# Teaching an antibody to hold a transcription elongation factor

The target is a transcription elongation factor from Candidatus Bathyarchaeota archaeon; the sequence shown may be one domain of it.

Target sequence: MGGKRRRKIIKRIVKRIPSIFICPYCGNRSITIEVNEEINEAFVKCGKCGANDTIKYAPPSEEVDIYNKFMDKYYKKAGPLK

Starting antibody, heavy and light variable domains, each numbered sequentially from its first residue: VH: QVQLQESGPGLVKPSETLSLTCTVSGGSVSDIYYRWGWIRQPPGKGLEWIGSIHRETITEYNPSLKSRVTISVDTSKNQFSLKMNSMTAADTAVYYCARLRVIVSRGPGGGYGFVFDYWGQGTLVTVSS VL: QSALTQPPSVSGAPGQRVAISCTGSSANIGGGGYVHWYQQLPRTAPKLLIYGNTKRPSGVPDRFSGSQSGTSASLVITGLQPEDEADYFCQSYDDSLNSNVFGTGTKVTVL

Predicted complex (target, then binder):
């Protein structure tokens, strides 16, 4: 994301959707998603508890698809309820 | 494996502050995947959620109790605690600590909830002069 | 009034089927709030029985099953056993109350 990222600021389509996604860590509707289309990465962050992850995705992807990848990584780490 | 145990006084005078502690073993109060909460049950009655804490700082409280409740964590002792001010006879109950996990459906507008998967044995707190 | 209503009691003979309803609203179950069920044996703490409407944690027999439809949920016990005599509570999150809410509780009696 260094110097090449600066030249590609025009292509970074930052669409800050009001959060409709629930954070799996804290349960609040506080997830934000910032997409960098040049590298097909999204930064997923909870505005309440600060939990975050960077998600690589394959275009085309909707924000719900990015959220679902974030959730998959979460559940893989958290494990099933026993 | 995870076990929770409440400790604190069984008798509190009206207008005084209740202070309870929950000791966690077989897990960590700092675990990012869980929240830690308090629930109470008046004798012969149902269950009422008091509040919860995530890690050390992110609290949620039952709005009906919020003005007089504080939940906190002591990571060095692997404990979390409840303080409830201005106790009255109506606050007489068995107090439980519990571990919570968030369950979320995928996608927007999906369902969610907080599941209480492990409970302490409970401690009776009587408010009496 | 409680946000989740259950019948006060149900009964059945050993081997029979009993069902416990949990009636909520659009603010909780009907709004996508998952339903969890807890069993409370006499003079003990509640124990998780069903979570996420239908899922059984490890160690819970398959004669316990949960379901959800509309604003309501149901717990079904088939093959009723004497050890099933307990209080049963449903629980969901209520968006309008910003609170975890428990049902009014149902005492199951085994005849």

Every structure and binding outcome described here was estimated by computation from predicted interfaces; none has been measured.

## 1. Leucine in place of heavy Arg35

The first variant put leucine in place of Arg35, in the first heavy-chain loop (CDR-H1). It was a better predicted binder than the starting design, and the substitution was carried forward. Arg35 had used its side chain to hydrogen-bond to the backbone of the target's Cys26. Leu35 could not do that, and made only slight contact with the target's Tyr25 and Cys26. Meanwhile heavy His54, in CDR-H2, gained a side-chain hydrogen bond to the backbone of Tyr25. One plausible reason for the gain is that an uncharged side chain suits this spot beside Cys26 better than a charged one, whose single hydrogen bond may not repay the cost of burying it.

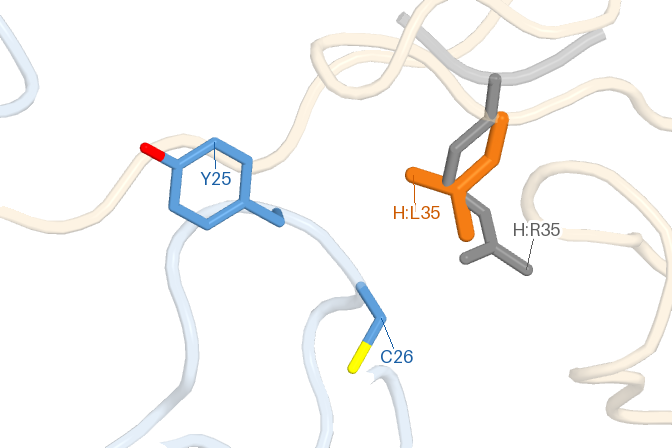
Leucine in place of heavy Arg35, near target residues Tyr25 and Cys26, with the old side chain in gray, the new one in orange and the target's residues in blue. In every panel, a dashed line is a polar contact in that particular model; the text follows the consensus of the predictions, so the two can differ.

## 2. Aspartate in place of heavy Tyr33, asparagine in place of heavy His54

This variant made one substitution in CDR-H1 and one in CDR-H2. The pair was a far poorer predicted binder than the best design so far, which stayed as it was. Tyr33 had lain against four target residues: Tyr25, Tyr74, Lys77 and Ala78. His54 had touched Tyr25, Cys26 and Cys49 while hydrogen-bonding to the backbone of Tyr25. In the variant, neither new side chain could be placed against the target with any confidence. Aspartate is small, charged and has no aromatic ring, so it probably could not replace tyrosine's broad contact. Because the two changes came together, the share owed to Asn54 is unknown.

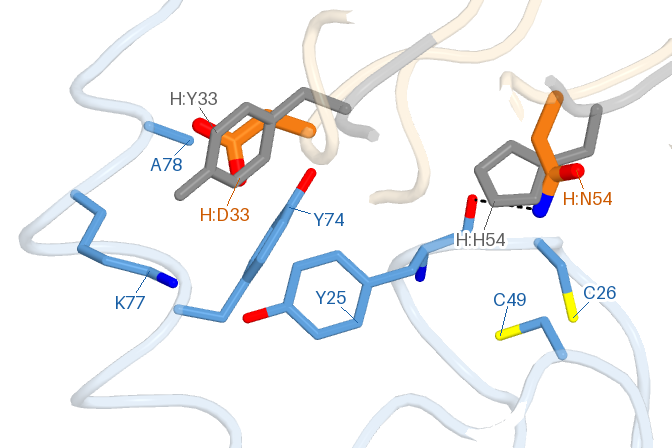
Aspartate in place of heavy Tyr33 and asparagine in place of heavy His54, near target residues Tyr25, Cys26, Cys49, Tyr74, Lys77 and Ala78.

## 3. Valine in place of heavy Ile32

Next came valine in place of Ile32, also in CDR-H1. As a predicted binder the variant was about equal to the best design so far, and it was not adopted. Ile32 had rested against the target's Tyr25, and Val32 did the same. The hydrogen bond from His54 to the backbone of Tyr25 disappeared, yet no clear penalty followed. Valine is only slightly smaller than isoleucine and just as greasy, which probably explains why the exchange mattered so little.

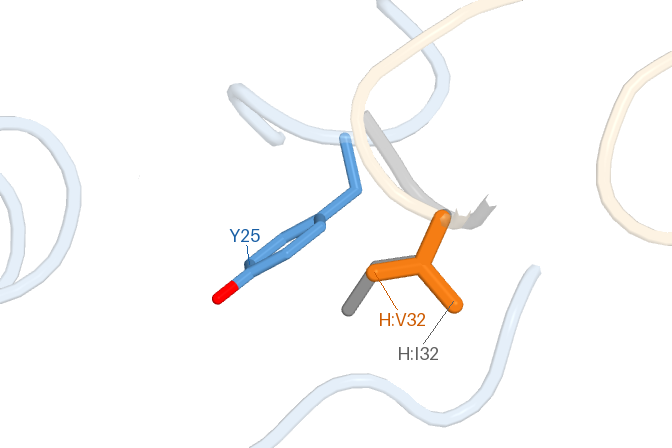
Valine in place of heavy Ile32, near target residue Tyr25.

## 4. Glycine in place of heavy Ile32, aspartate in place of heavy Arg106

Two substitutions were combined here, one in CDR-H1 and one in the long third loop, CDR-H3. Together they made a poorer predicted binder, and the best design so far was kept. Gly32, with no side chain to offer, had little more than a grazing contact with Tyr25. Arg106 had formed a salt bridge with the target's Asp72; Asp106 lost it and lay against Asn68 instead. Light Ser58 picked up a contact with the target's Lys82, which did not rescue the variant. A negative charge near Asp72 should be unfavorable, and so should the loss of greasy surface at position 32, but the pair does not show which counted for more.

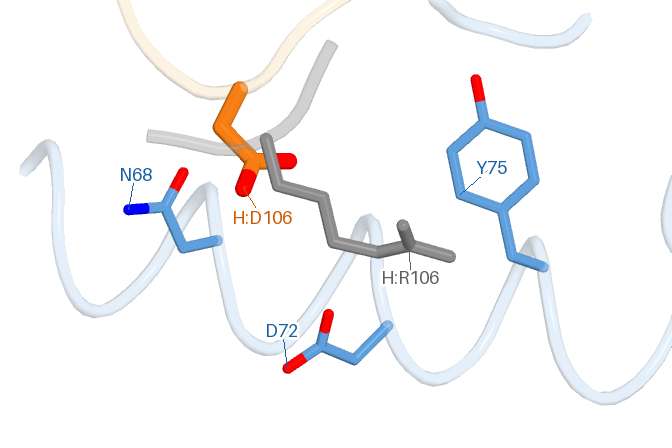
Aspartate in place of heavy Arg106, near target residues Asn68, Asp72 and Tyr75.

## 5. Glycine in place of heavy Asp117, asparagine in place of heavy Tyr118

Both of these positions lie near the end of CDR-H3. The variant was about as good a predicted binder as the best design so far, which remained in place. Asp117 had touched the target's Leu81, and Gly117 had no lasting contact. Tyr118 had covered Lys82, while Asn118 only brushed it. Heavy Ile103 and Val115 also let go of Leu81, and His54 lost its hydrogen bond to the backbone of Tyr25. On the other side of the ledger, heavy Arg101 gained contact with Ala78 and a side-chain hydrogen bond to the backbone of Pro80. Those gains may have offset the losses, though the contacts alone cannot prove it.

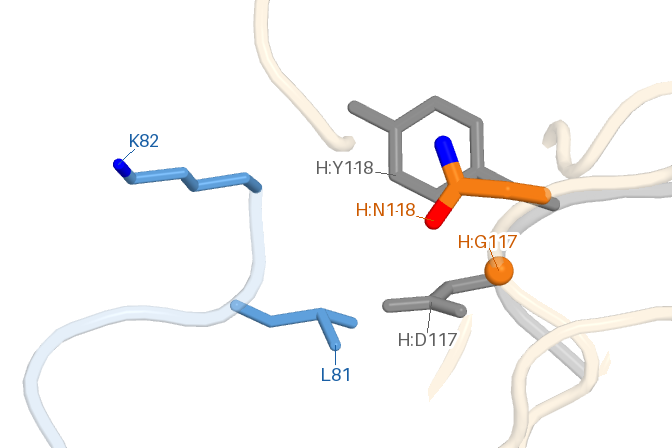
Glycine in place of heavy Asp117 and asparagine in place of heavy Tyr118, near target residues Leu81 and Lys82.

## 6. Isoleucine in place of heavy Val115

Here isoleucine replaced Val115 in CDR-H3. The result was a predicted binder of about the same quality, so the best design so far did not change. Val115 had rested on Leu81, and Ile115 still did. Around it, light Tyr51 gained contact with Lys82, while heavy Val104 lost Met71 and heavy Asp117 lost Leu81. Both side chains are greasy and similar in size, so a neutral result is unsurprising.

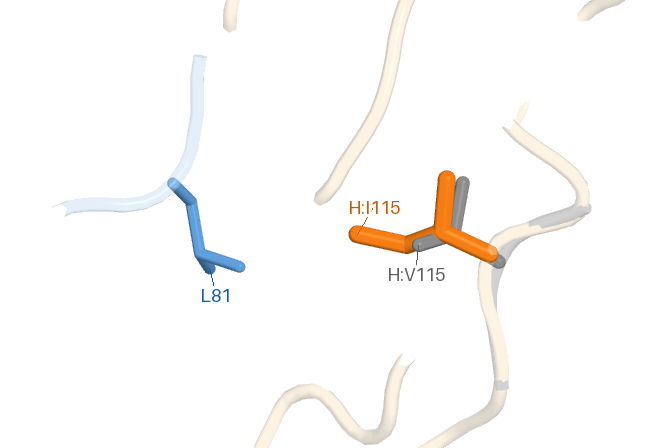
Isoleucine in place of heavy Val115, near target residue Leu81.

## 7. Phenylalanine in place of heavy Tyr33, valine in place of heavy Ile58, tyrosine in place of heavy Gly110

This variant carried three substitutions, one in each heavy-chain loop. It was a better predicted binder than the best design so far, and all three were carried forward. Phe33 kept every neighbor that Tyr33 had: Tyr25, Tyr74, Lys77 and Ala78. Val58, in CDR-H2, still touched Cys49 but gave up Lys48. In CDR-H3, neither Gly110 nor Tyr110 had a steady contact with the target. The contacts therefore do not explain the improvement, and no single substitution can be given the credit.

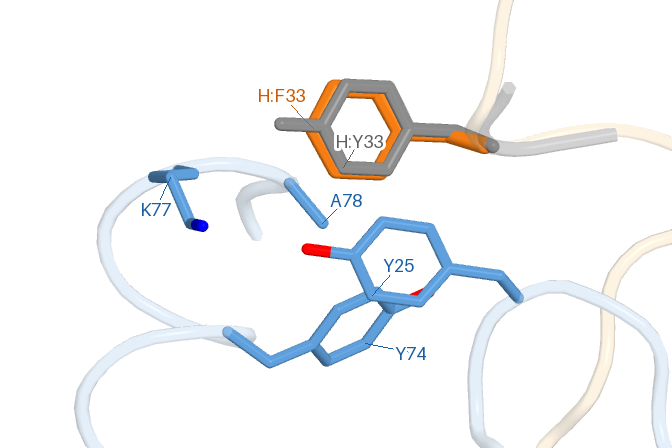
Phenylalanine in place of heavy Tyr33, near target residues Tyr25, Tyr74, Lys77 and Ala78.

## 8. Glycine in place of light Ser58

The substitution now moved to the light chain, with glycine in place of Ser58 in CDR-L2. Predicted binding was about the same, and the best design so far stood. Ser58 had made only marginal contact with Lys82, and so did Gly58. A side chain that does so little at the interface can probably be removed at little cost.

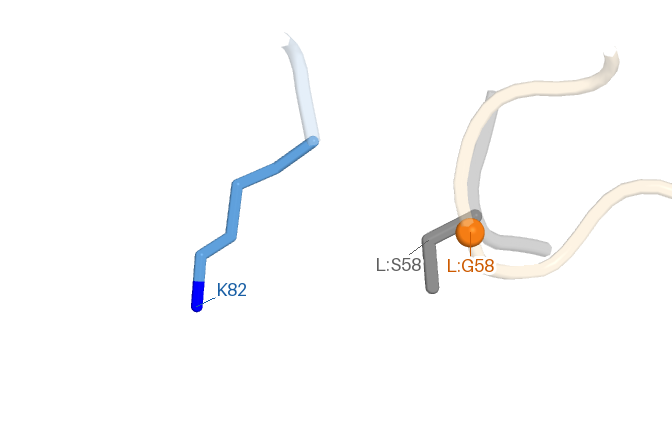
Glycine in place of light Ser58, near target residue Lys82.

## 9. Arginine in place of heavy Gly107, arginine in place of light Ser58

One arginine went into CDR-H3 and another into CDR-L2. This variant, too, was roughly an equal predicted binder, and it was not adopted. Gly107 had made a hydrogen bond from its own backbone to the target's Asn68; Arg107 lost that bond and kept only a slight touch. On the light chain, Arg58 sat close to Lys82. Two positive charges repel, so no benefit would be expected there, but any cost was too small to show in the pair.

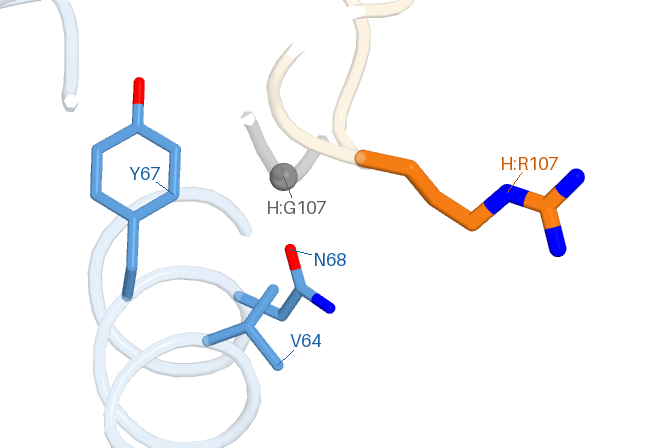
Arginine in place of heavy Gly107, near target residues Val64, Tyr67 and Asn68.

## 10. Tyrosine in place of heavy Phe33, arginine in place of heavy Leu35, proline in place of heavy Arg106

Two of these three substitutions restored residues of the starting design. The variant was a poorer predicted binder, and the best design so far was retained. Tyr33 touched the same four target residues as Phe33. Arg35 regained its side-chain hydrogen bond to the backbone of Cys26 and also rested against that residue. Pro106 gave up the salt bridge with Asp72 but touched Tyr67, Asn68 and Met71. The return of a charge at position 35 is a reasonable suspect, given the first variant, but three changes at once leave the cause open.

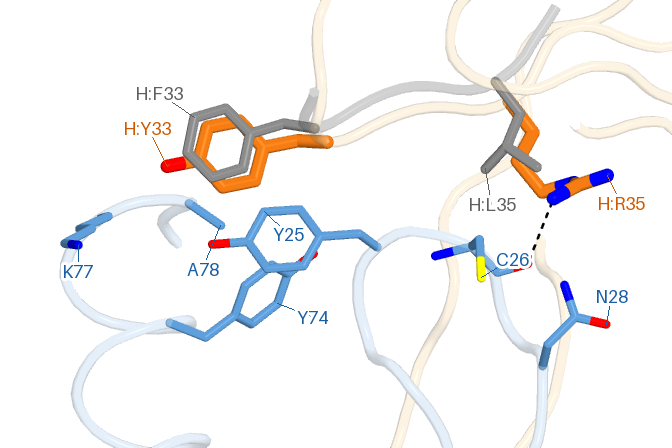
Tyrosine in place of heavy Phe33 and arginine in place of heavy Leu35, near target residues Tyr25, Cys26, Asn28, Tyr74, Lys77 and Ala78.

## 11. Leucine in place of heavy Arg106, alanine in place of light Asp95

This pair removed a charge from CDR-H3 and another from CDR-L3. It left predicted binding about the same, and the best design so far was unchanged. Arg106 had paired with Asp72 and touched Asn68; Leu106 lay against Tyr67 instead. Light Asp95 had formed a salt bridge with the target's Arg29, and Ala95 had no steady contact. Heavy Val104 also lost Met71. Two salt bridges vanished without a clear penalty, which suggests that neither was essential to the prediction.

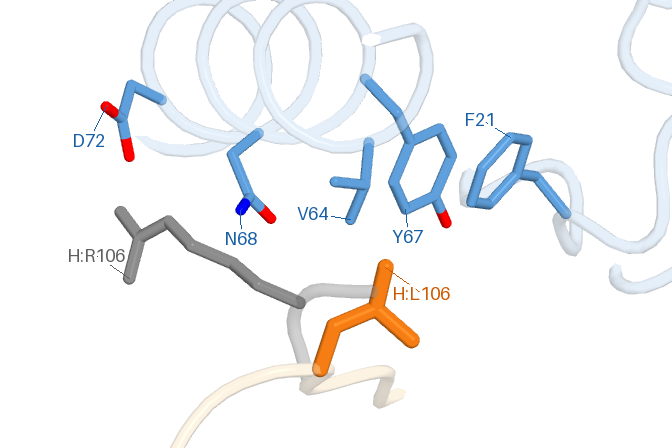
Leucine in place of heavy Arg106, near target residues Phe21, Val64, Tyr67, Asn68 and Asp72.

## 12. Glutamine in place of heavy Gly107, asparagine in place of light Gly33

The substitutions fell in CDR-H3 and CDR-L1. Together they gave a better predicted binder than the best design so far, and both were carried forward. Neither Gln107 nor Asn33 had a steady contact of its own, and the backbone hydrogen bond from position 107 to Asn68 was gone, as was the salt bridge between light Asp95 and Arg29. The notable change was at heavy Tyr110, which now touched Phe21 and Tyr67 and hydrogen-bonded with Asn68. An aromatic residue that can also hydrogen-bond suits such mixed surroundings, so the gain may have come indirectly, through Tyr110. Which substitution prompted it cannot be told.

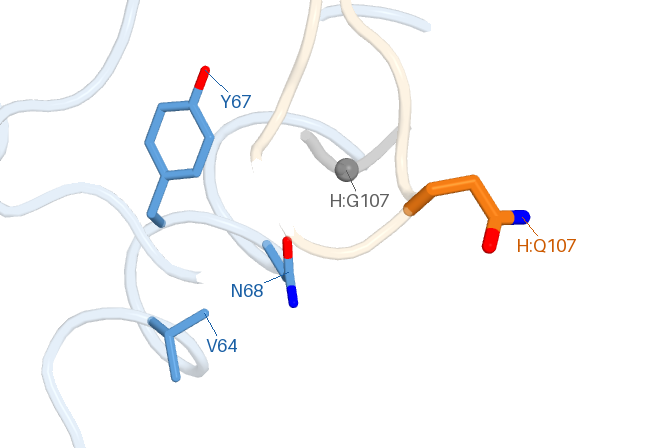
Glutamine in place of heavy Gly107, near target residues Val64, Tyr67 and Asn68.

## 13. Isoleucine in place of heavy Val58, lysine in place of heavy Arg101

One substitution was in CDR-H2 and the other in CDR-H3. The variant was a poorer predicted binder, and the best design so far was kept. Ile58 touched both Lys48 and Cys49, one more residue than Val58 had. Arg101 had rested on Ala78 and Leu81 while its side chain hydrogen-bonded to the backbone of Gly79. Lys101 kept Leu81 and found a hydrogen bond to Tyr74, but lost Ala78 and Gly79. Lysine matches arginine's charge but not its hydrogen-bonding capacity, so position 101 is the likelier source of the loss, though the pair does not prove it.

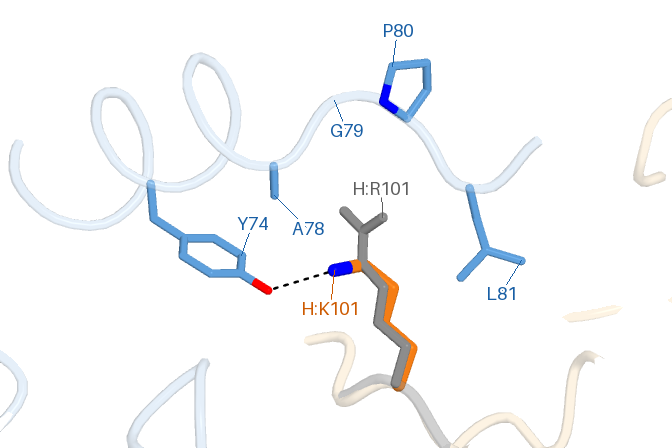
Lysine in place of heavy Arg101, near target residues Tyr74, Ala78, Gly79, Pro80 and Leu81.

## 14. Glycine in place of heavy Arg101

Glycine in place of Arg101 was tried alone. It made a far poorer predicted binder, and the best design so far held its place. The contacts with Ala78 and Leu81 and the hydrogen bond to the backbone of Gly79 all vanished, leaving a faint touch on Lys82. Heavy Val115 lost Leu81 as well. New contacts from heavy Arg106 to Met71 and Tyr75, and a backbone hydrogen bond from heavy Phe33 to Lys82, did not make up the difference. Glycine has no side chain with which to reach the target, and here the loss can be assigned to a single position.

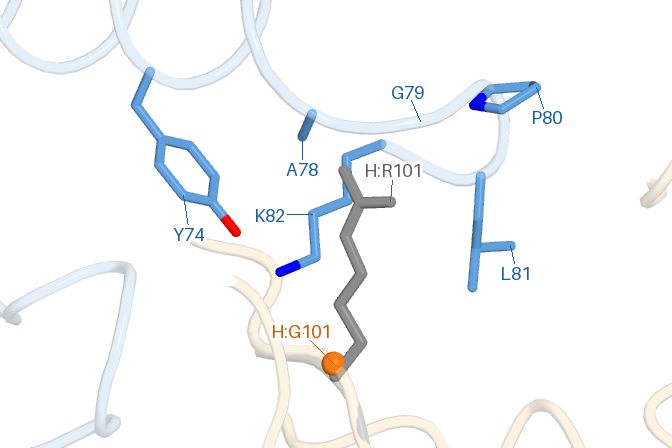
Glycine in place of heavy Arg101, near target residues Tyr74, Ala78, Gly79, Pro80, Leu81 and Lys82.

## 15. Tyrosine in place of heavy Ile32, methionine in place of heavy Val104, tryptophan in place of light Ser58

Three larger side chains were introduced, in CDR-H1, CDR-H3 and CDR-L2. The outcome was a far poorer predicted binder, and the best design so far was not replaced. Locally, little seemed amiss: Tyr32 still lay on Tyr25, Met104 kept Ile22, Met71 and its backbone hydrogen bond to Tyr75 while adding Pro24, and Trp58 merely grazed Lys82. Farther off, heavy Tyr110 lost Phe21, Val64 and Tyr67, and heavy Pro108 took its place against them. The added bulk may have disturbed CDR-H3, but no one substitution can be blamed.

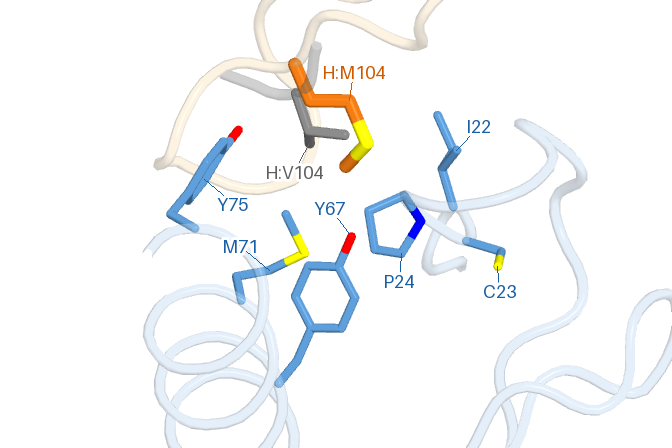
Methionine in place of heavy Val104, near target residues Ile22, Cys23, Pro24, Tyr67, Met71 and Tyr75.

## 16. Asparagine in place of heavy Asp117, phenylalanine in place of heavy Tyr118

These substitutions returned to the end of CDR-H3. The variant was about an equal predicted binder, and it was not carried forward. Asn117 kept Leu81 and added a side-chain hydrogen bond to the backbone of Lys82. Phe118 covered Lys82 just as Tyr118 had, and heavy Val104 gained Pro24. The extra contacts brought no clear benefit, and tyrosine's hydroxyl seems dispensable here.

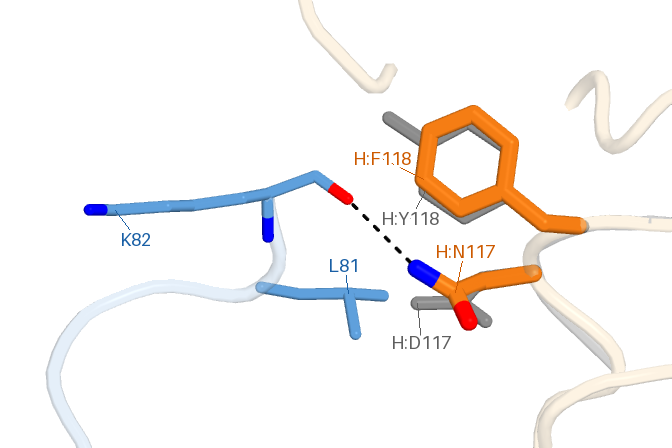
Asparagine in place of heavy Asp117 and phenylalanine in place of heavy Tyr118, near target residues Leu81 and Lys82.

## The overall best design

The best design overall was the twelfth variant, a far better predicted binder than the starting design. It combined heavy Phe33, Leu35, Val58, Gln107 and Tyr110 with light Asn33.

Final antibody, heavy and light variable domains: VH: QVQLQESGPGLVKPSETLSLTCTVSGGSVSDIFYLWGWIRQPPGKGLEWIGSIHRETVTEYNPSLKSRVTISVDTSKNQFSLKMNSMTAADTAVYYCARLRVIVSRQPGYGYGFVFDYWGQGTLVTVSS VL: QSALTQPPSVSGAPGQRVAISCTGSSANIGGGNYVHWYQQLPRTAPKLLIYGNTKRPSGVPDRFSGSQSGTSASLVITGLQPEDEADYFCQSYDDSLNSNVFGTGTKVTVL

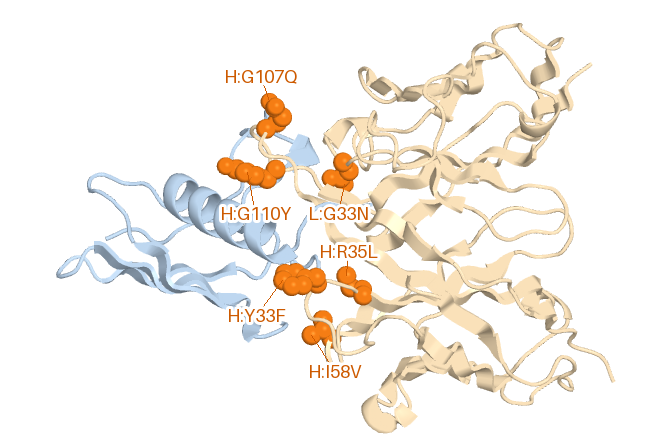
The whole final complex, with the target in pale blue, the antibody in pale orange and the side chains that differ from the start as orange spheres.

## What this target wants from a binder

The predictions favor a heavy-chain interface, with the light chain in a minor role. Around the target's Tyr25 and Cys26, they favor greasy side chains: isoleucine or valine at heavy 32, an aromatic ring at 33 and leucine at 35. Aspartate at 33 is best avoided, although it was tested only alongside a change at 54. Valine at 58 is a sound choice, but was never tested alone.

The clearest single requirement is arginine at heavy 101, which reaches Ala78, Gly79 and Leu81. Glycine there was strongly disfavored, and lysine appeared in a weaker pair. Tyrosine at 110 looks valuable once it settles among Phe21, Val64, Tyr67 and Asn68, though its benefit was never isolated. Extra bulk at 32 and 104 is a risk, on the evidence of one combined variant.

Other positions look forgiving. Heavy 106 can pair with Asp72, but leucine did about as well in a pair; aspartate is the choice to avoid. Valine and isoleucine were equivalent at 115, and changes at 117 and 118 made little difference, as did glycine at light 58. The broader lesson is that the predictions reward well-placed greasy and aromatic contacts, plus one well-anchored arginine, more reliably than additional charges.